# Tuning a minibinder against HypA

The target is the hydrogenase maturation factor HypA from Youngiibacter.

Target sequence: MHELPLTHRIFAQAMKAAEENGAVRIDAVYLKVGEMRDFIEEITQKYWDHISKGTIAEGAKVRFIRVPAAAGCSSCGEIFNFDWRSKAVTICPKCGSTDAALYSGSELEVVRIAIV

Starting binder sequence: QLKNYSPSERRFIRAYRRALRAGDTIRPFTLDGLLAFLAEDPDGNREIYFLALSEEEAEEAEAAQ

Predicted starting complex, target first:
């Protein structure tokens, strides 16, 4: 159900940008969605189809660009994928440090749209 | 060069440079105070690219209102 507020936000952003640039149709919307974000592309598409009915955005494809959950080691700079669901301490596979920060996986943004 | 920019900014700048190299017609603009650009390739295909703030940057901008 939380896809509905997201879909409204991305629809408003896409419509405003497209209309300000004289578009007659929106063909696609590309979202960067981190692995840690609990959003489903198919559900978002269904909400988009409903919200966009009768507008220049009707029938546009909503595409997720998925980004893995990755951490950056503060000690050696290694970037590595990690199990973001686990409560276990994240350990750098290169140097063994437990001092790591989130590098990717929490993204939620409209990257681009295709228009006519 | 790009090391002083956020990941979102680096992606946006790379997209802009890629469009220039491809010979696209580019029109920068702002949407709600955020940078964007329209790119039209020689075949007439058009895309709008957006600069997105990080959650931290967006929270700071909202607090400034």
């Amino acid at each position: 159900m939380h896809e509905l507020p997201l879909t409204h936000r991305i629809f408003a952003q896409a419509m405003k940008a497209a209309e300000e640039n004289g578009a007659v149709r929106i063909d696609a919307v590309y979202l960067k969605v981190g692995e840690m974000r609990d959003f489903i592309e198919e559900i978002t598409q269904k909400y988009w189809d409903h919200i966009s009915k009768g507008t220049i955005a009707e029938g546009a494809k909503v595409r997720f660009i998925r980004v893995p959950a990755a951490a950056g080691c503060s000690s050696c700079g290694e970037i590595f994928n990690f199990d973001w669901r686990s409560k276990a301490v994240t350990i750098c596979p290169k140097c063994g440090s437990t001092d790591a920060a989130l590098y990717s996986g929490s993204e939620l943004e409209v990257v681009r749209i295709a228009i006519v | 060069q790009l090391k002083n920019y956020s990941p979102s900014e680096r992606r946006f700048i790379r997209a802009y440079r890629r469009a220039l190299r491809a010979g696209d017609t580019i029109r920068p603009f702002t949407l709600d105070g955020l940078l964007a650009f329209l790119a039209e390739d020689p075949d007439g295909n058009r895309e709008i690219y957006f600069l997105a703030l990080s959650e931290e940057e967006a929270e700071e901008a909202e607090a400034a209102q």

Every structure here, and every rise or fall in binding, is a computational estimate rather than a measurement.

## Leu31→His, Arg46→Asn, Ile48→Met

Q: Are Leu31→His, Arg46→Asn and Ile48→Met a gain-of-affinity combination for the binder?

A: No, predicted affinity falls sharply. In the parent sequence, here the starting binder, Leu31 rests on target Lys16 and Ala17, while Arg46 and Ile48 in strand 3 pair through their backbones with target Ile115 and Ile113. The candidate has no reliable bound model, so its new contacts are unknown, and the parent sequence stays.

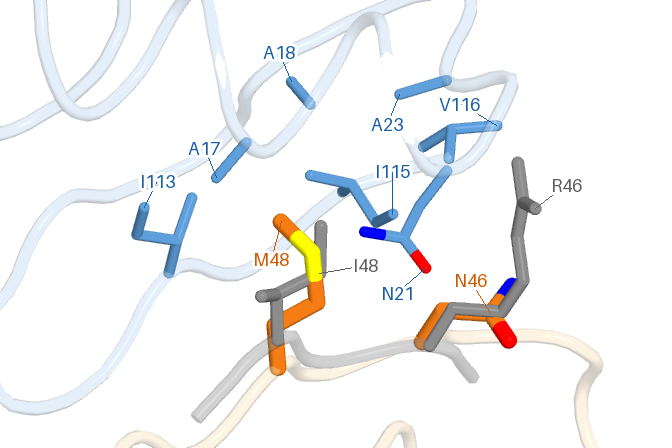
Ile48→Met and Arg46→Asn, with old side chains in gray, new ones in orange, and target residues including Asn21, Ile113 and Ile115 in blue. These views use one predicted model apiece and draw its polar contacts as dashes; the text follows the consensus of the predictions, so the two can differ.

## Leu38→His, Arg46→Asp, Phe50→Tyr

Q: Which direction does binding move with Leu38→His, Arg46→Asp and Phe50→Tyr?

A: Steeply downward, in the prediction. Binder Leu38 originally touches target Ile115, and Phe50 lies against target Ala17, Val110, Arg112 and Ile113. Added polarity may suit these largely nonpolar surfaces poorly, but no dependable complex emerges to check this. None of the mutations is kept.

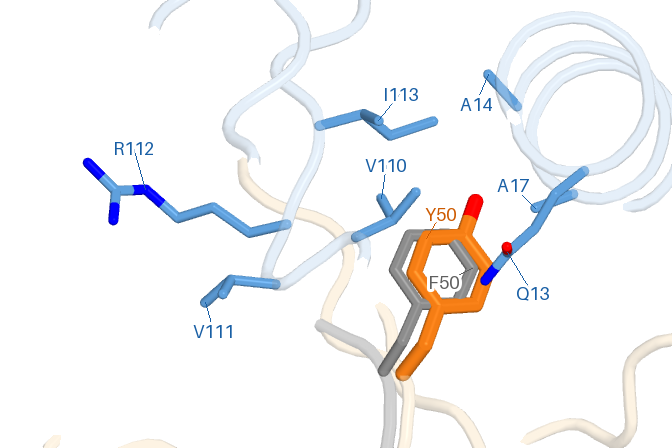
Phe50→Tyr overlaid on the parent's pose, near target Ala17, Val110 and Ile113.

## Phe29→Ile, Leu38→Asp, Glu55→Ala

Q: Quick check on Phe29→Ile, Leu38→Asp and Glu55→Ala: gain, loss, or wash?

A: A large predicted loss. In the parent sequence, Phe29 meets target Asn21 and Glu55 forms a salt bridge with target Arg37. Alanine cannot make that bridge, and aspartate at 38 would put a charge beside target Ile115. Either could matter, though the candidate's placement is uncertain. It is discarded.

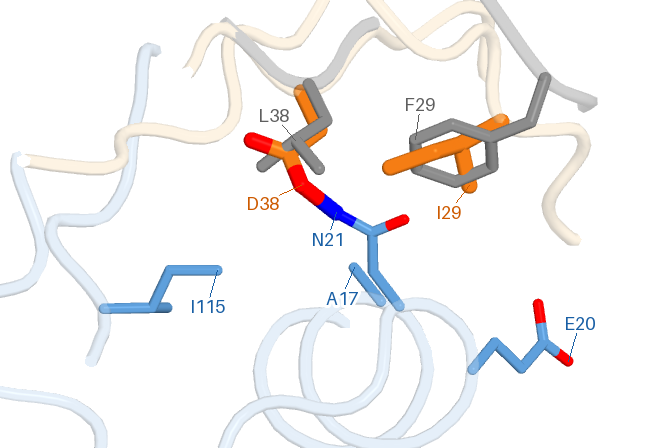
Leu38→Asp and Phe29→Ile, with target Asn21 and Ile115.

## Asp32→Gln, Leu38→His, Arg46→Phe

Q: Do Asp32→Gln, Leu38→His and Arg46→Phe raise affinity?

A: No, they greatly reduce computed affinity. Neutral glutamine cannot reproduce binder Asp32's salt bridge to target Lys16, and a phenyl ring cannot donate Arg46's hydrogen bonds to the backbone of target Asn21 and Val116. With no trustworthy pose, these remain possible causes only. The parent sequence stands.

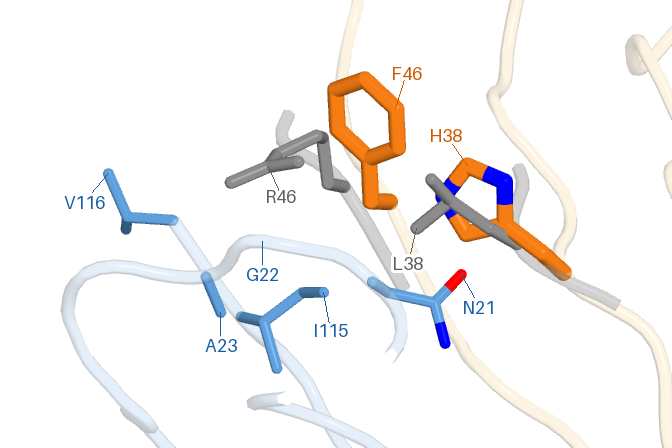
Arg46→Phe and Leu38→His, with target Asn21, Ile115 and Val116.

## Arg11→Trp, Asp32→Gln, Arg46→Phe

Q: Which way does binding go with Arg11→Trp, Asp32→Gln and Arg46→Phe?

A: Downward, as modelled. Arg11, in binder helix 1, bridges to target Glu109 but sits near the like charge of target Lys32. Tryptophan gives up both interactions and leans on target Lys32 and Val111. Gln32 touches target Lys16 without a salt bridge. Phe46 keeps the backbone pairing with target Ile115 but loses arginine's additional hydrogen bonds, and the binder shifts. Packing apparently fails to repay the lost polar contacts, and the candidate is dropped.

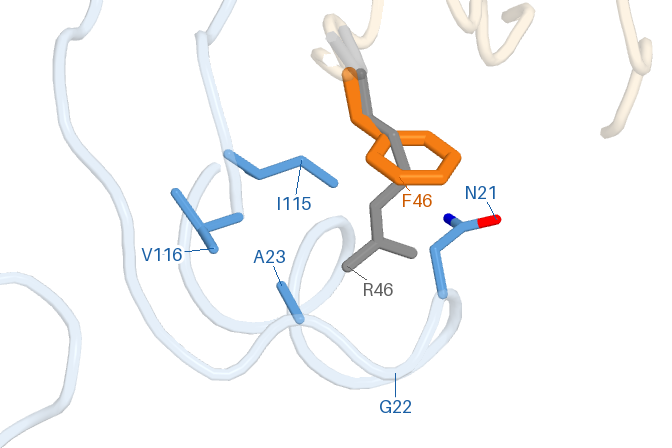
Arg46→Phe, with target Asn21, Ile115 and Val116.

## Arg11→Lys, Asp32→Tyr, Tyr49→His

Q: Arg11→Lys, Asp32→Tyr and Tyr49→His: gain, loss, or wash?

A: A predicted loss. Binder Lys11 keeps the positive charge yet loses the bridge to target Glu109, only grazing target Ile65. Tyr32 trades a salt bridge for packing against target Gln13 and Lys16, while His49 touches target Arg112 as tyrosine does. The missing charge pairs are a plausible cause. Nothing carries forward.

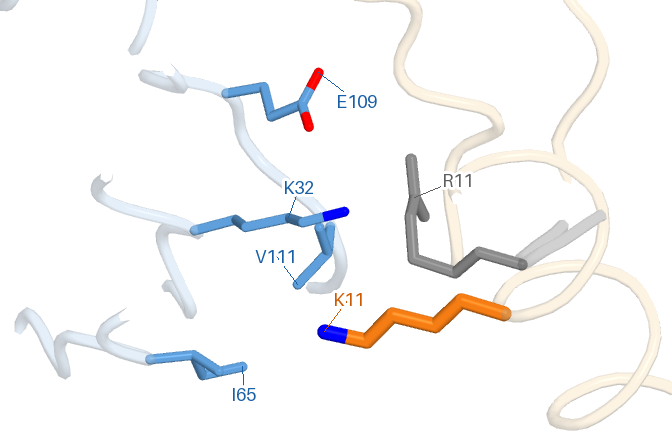
Arg11→Lys, with target Lys32, Ile65 and Glu109.

## Arg46→Tyr, Glu47→Lys, Ala52→Gly

Q: Are Arg46→Tyr, Glu47→Lys and Ala52→Gly a gain-of-affinity set?

A: No, expected affinity drops a long way. All three lie in binder strand 3. Tyr46 still pairs with target Ile115 but lacks the hydrogen bonds to target Asn21 and Val116. Lys47 reverses the charge that complements target Arg112, ending that salt bridge, and Gly52 scarcely reaches target Glu109, which alanine contacts. Backbone pairing alone seems insufficient, and the parent sequence is retained.

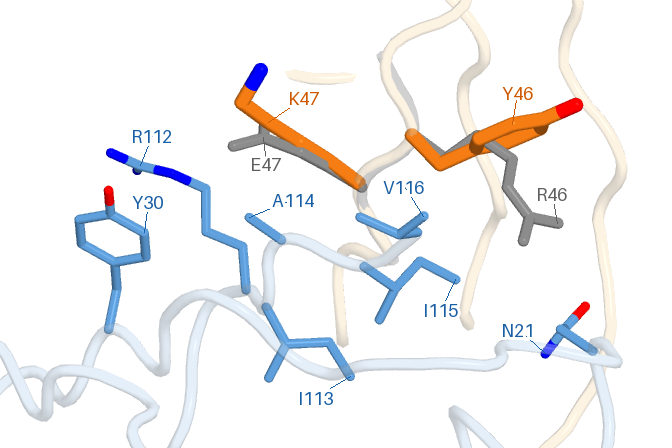
Arg46→Tyr and Glu47→Lys, with target Asn21, Arg112 and Ile115.

## Arg11→His, Phe29→Tyr, Ile48→Thr

Q: Where does binding head with Arg11→His, Phe29→Tyr and Ile48→Thr?

A: Far downward, by the computation. Binder Ile48 normally nestles among target Ala17, Asn21, Ile113 and Ile115, where a helix meets a strand. Smaller, polar threonine may fill that space badly, but the uncertain pose and accompanying mutations prevent assigning blame. The candidate is set aside.

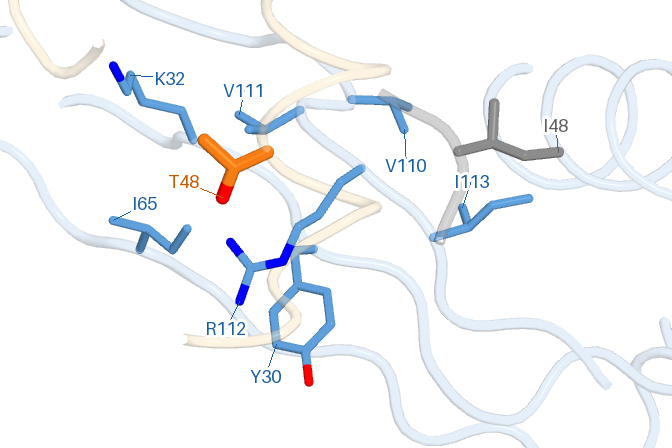
Ile48→Thr superimposed on the parent's pose, with target Val111, Arg112 and Ile113.

## Arg46→Trp, Glu47→Leu, Ile48→Thr

Q: Quick check on Arg46→Trp, Glu47→Leu and Ile48→Thr: gain, loss, or wash?

A: A heavy predicted loss. The original three residues run along the target strand from Arg112 to Val116, supplying hydrogen bonds, a salt bridge and nonpolar packing. Replacing them together probably disturbs all of these, although no convincing complex shows how. The parent sequence is unchanged.

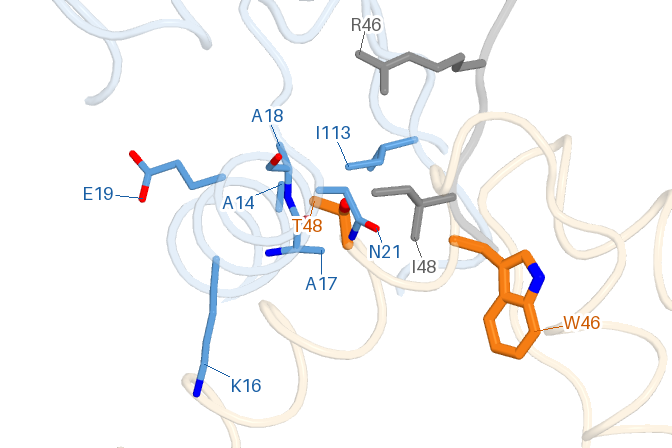
Ile48→Thr and Arg46→Trp overlaid on the parent's pose, with target Ala17, Asn21 and Ile113.

## Phe29→Leu, Glu47→Phe, Ile48→Leu

Q: Does affinity improve with Phe29→Leu, Glu47→Phe and Ile48→Leu?

A: No, modelled affinity is much lower. Binder positions 29 and 48 stay hydrophobic but change shape, and Phe47 cannot form a salt bridge with target Arg112. Leucine also favors strands less than β-branched isoleucine does. The binding geometry is unresolved, so these explanations are tentative. The mutations are left behind.

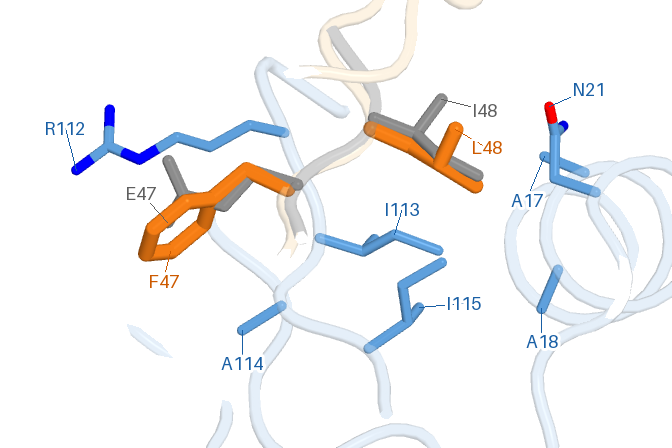
Ile48→Leu and Glu47→Phe, with target Ala17, Arg112 and Ile113.

## Arg46→Ala, Phe50→Met, Ala52→Arg

Q: Which direction does binding move with Arg46→Ala, Phe50→Met and Ala52→Arg?

A: Downward, in the prediction. Binder Arg52 gains a salt bridge to target Glu109, but the pose shifts and binder Arg11 loses its own. Ala46 lacks arginine's side-chain hydrogen bonds, and Met50 no longer reaches target Ala17, Arg112 or Ile113. The new bridge seems merely to replace an old one while other contacts thin out. The parent sequence stays.

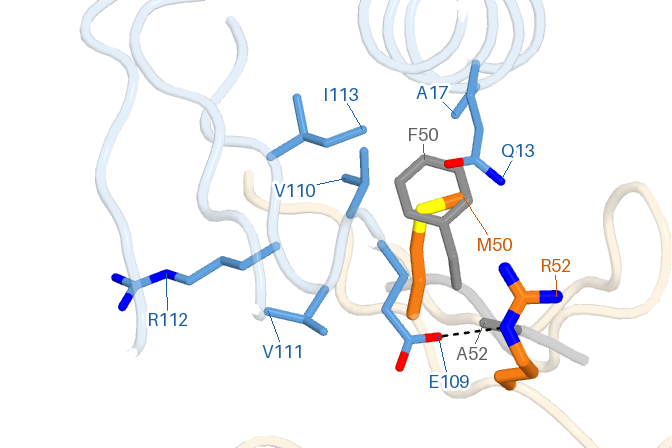
Phe50→Met and Ala52→Arg, with target Glu109, Val110 and Ile113.

## Arg27→Asn, Asp32→Trp, Phe50→Leu

Q: Gain, loss, or wash for Arg27→Asn, Asp32→Trp and Phe50→Leu?

A: A large computed loss. Each original residue touches the target helix: Arg27 hydrogen-bonds to target Asn21, Asp32 pairs with target Lys16, and Phe50 reaches target Ala17. The mutations may loosen that hold, but the candidate cannot be placed reliably. It is not adopted.

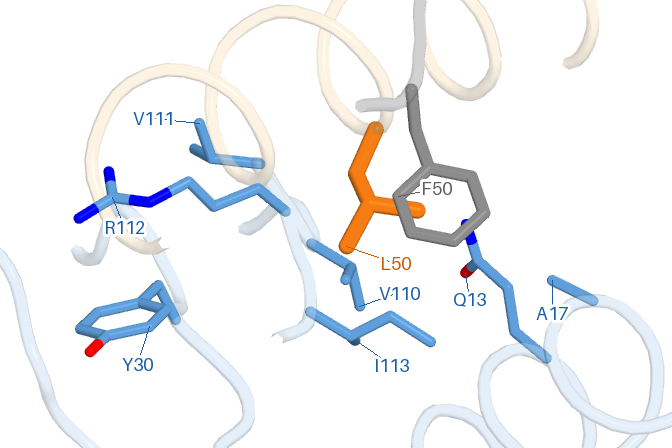
Phe50→Leu laid over the parent's pose, with target Gln13, Ala17 and Val110.

## Arg11→Asp, Ile26→Val, Phe50→Leu

Q: Are Arg11→Asp, Ile26→Val and Phe50→Leu a gain-of-affinity combination?

A: Yes, predicted affinity improves. Binder Asp11 gives up the bridge to target Glu109 and forms one with target Lys32, turning a like-charge neighbor into a partner. Position 26 has no steady target contact before or after. Leu50 keeps the backbone bond to target Val111 and touches target Gln13 and Val110, but loses target Ala17, Arg112 and Ile113. Elsewhere, binder Pro7 gains contact with target Tyr103.

The charge reversal is an appealing explanation, though it is not tested alone. This candidate becomes the parent sequence, with all three mutations.

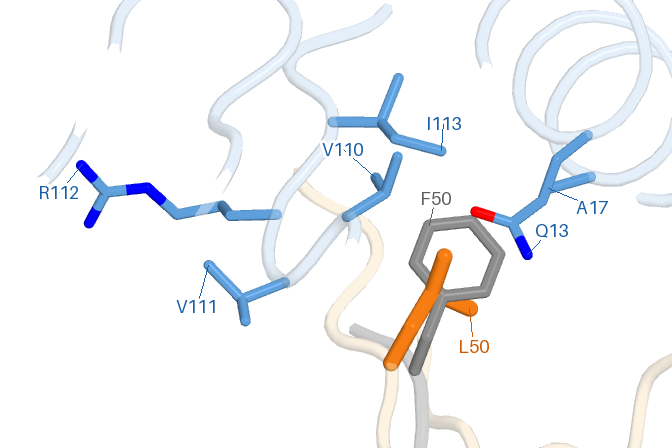
Phe50→Leu, with target Gln13, Val110 and Val111.

## Gln1→Asn, Glu9→Gln, Leu50→Phe

Q: Which way does binding go with Gln1→Asn, Glu9→Gln and Leu50→Phe?

A: Upward, as modelled. The restored ring recovers target Ala17, Arg112 and Ile113, and binder Ile48 again presses against target Ile113. Binder positions 1 and 9 make no lasting target contact, so fuller packing is the likeliest reason, although indirect effects remain possible. This also suggests that leucine is a passenger in the preceding gain. All three mutations enter the parent sequence.

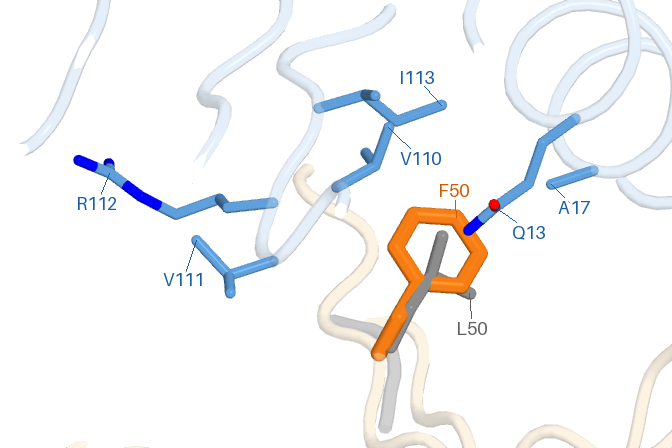
Leu50→Phe, with target Ala17, Arg112 and Ile113.

## Ser8→Asn, Tyr16→Met, Pro42→Lys

Q: Quick check on Ser8→Asn, Tyr16→Met and Pro42→Lys: gain, loss, or wash?

A: A predicted loss. Binder Ser8 hydrogen-bonds to target Glu109, whereas asparagine bonds to target Lys32. Binder Leu34 also loses touch with target Gln13. The partner swap may be unfavorable, or the mutations at 16 and 42, which lack steady target contacts, may affect the fold. The candidate is dropped.

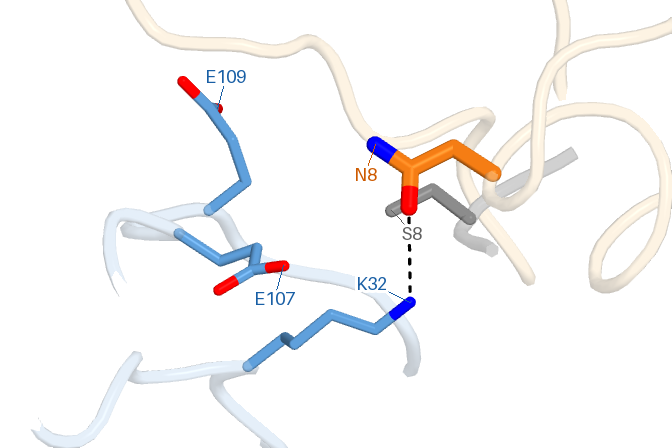
Ser8→Asn, with target Lys32, Glu107 and Glu109.

## Pro7→Gln, Leu31→Tyr, Tyr49→Glu

Q: Do Pro7→Gln, Leu31→Tyr and Tyr49→Glu increase affinity?

A: No, they reduce computed affinity. Locally they look reasonable: Gln7 still meets target Tyr103, Tyr31 adds target Gln13, and Glu49 gains a salt bridge to target Arg112. However, binder Ser8 loses its bond to target Glu109, and binder Asp32 and Leu34 lose packing against the target helix. Those costs may outweigh the additions. The parent sequence holds.

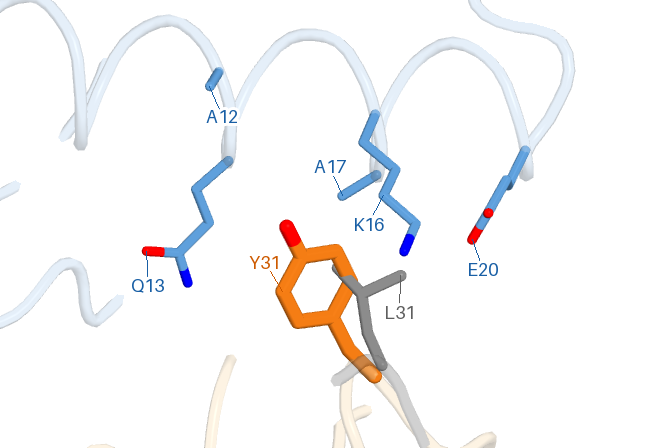
Leu31→Tyr, with target Gln13, Lys16 and Ala17.

## Lys3→Glu, Ser8→Asn, Arg27→Lys

Q: Where does binding move with Lys3→Glu, Ser8→Asn and Arg27→Lys?

A: Downward, by the prediction. Binder Asn8 again switches from target Glu109 to Lys32, Lys27 only brushes target Asn21 where arginine makes a hydrogen bond, and position 3 has no stable contact. A second decline with Asn8 suggests serine fits better, without proving it. None of these is retained.

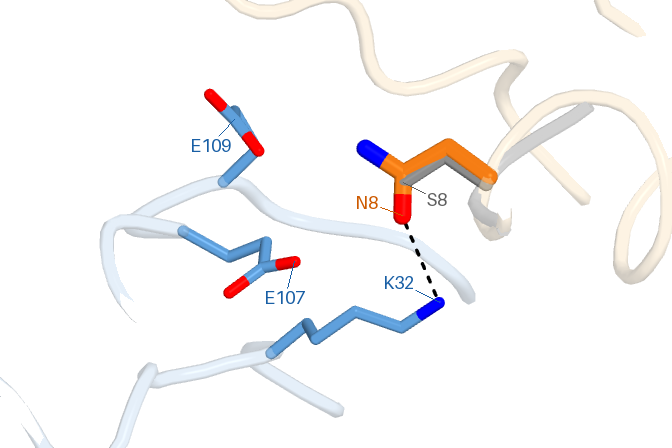
Ser8→Asn beside target Lys32, Glu107 and Glu109.

## Phe29→His, Arg46→Leu, Ile48→Trp

Q: Phe29→His, Arg46→Leu and Ile48→Trp: gain, loss, or wash?

A: A large predicted loss. All three parent residues contact target Asn21. Leucine lacks arginine's hydrogen-bonding side chain, and tryptophan may be too bulky between the target's helix and strand, but there is no credible pose to confirm either idea. The parent sequence remains.

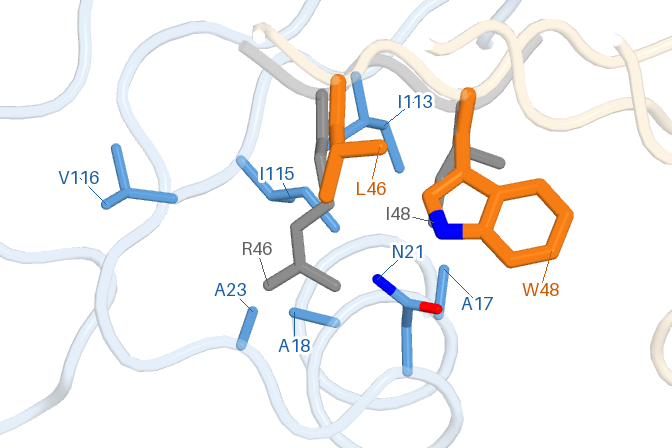
Ile48→Trp and Arg46→Leu, with target Asn21, Ile113 and Ile115.

## What HypA wants from a binder

The best design overall is the candidate made by Gln1→Asn, Glu9→Gln and Leu50→Phe. Its net changes from the start are Gln1→Asn, Glu9→Gln, Arg11→Asp and Ile26→Val. It is predicted to bind far better than the starting binder, with a confidently modelled interface.

Final binder sequence: NLKNYSPSQRDFIRAYRRALRAGDTVRPFTLDGLLAFLAEDPDGNREIYFLALSEEEAEEAEAAQ

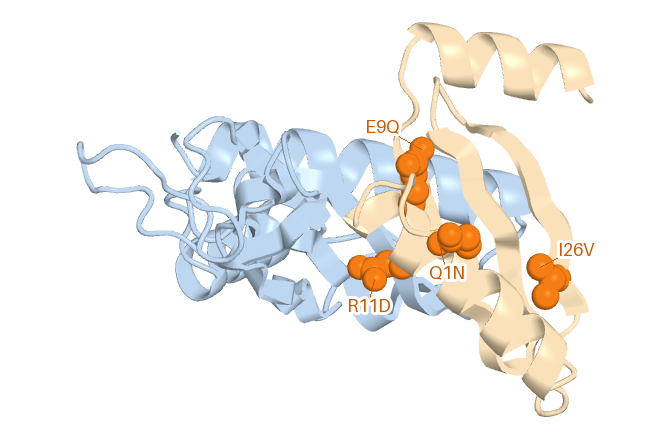
The whole final complex, with the target in pale blue, the binder in pale orange, and side chains that differ from the start as orange spheres.

The predictions favor a binder strand that pairs with the target's, through backbone bonds from binder positions 46, 48 and 50 to target Ile115, Ile113 and Val111. Along it, they favor Arg46 for extra hydrogen bonds, acidic Glu47 opposite target Arg112, and hydrophobic Ile48 and Phe50 spanning the target's strand and helix.

Around that core, the preferred design matches charges, with Asp11 facing target Lys32 and Asp32 facing target Lys16. Binder Ser8, Arg10 and Arg27 hydrogen-bond to target Glu109, Tyr103 and Asn21, respectively, while binder Pro7, Phe29, Leu31, Leu34 and Tyr49 add packing.

The predictions argue against replacing binder Arg46, Glu47, Ile48 or Asp32, putting polar residues at 38, or buying a new contact at the cost of existing ones. Because the mutations come in groups, each preference for a single position remains an inference.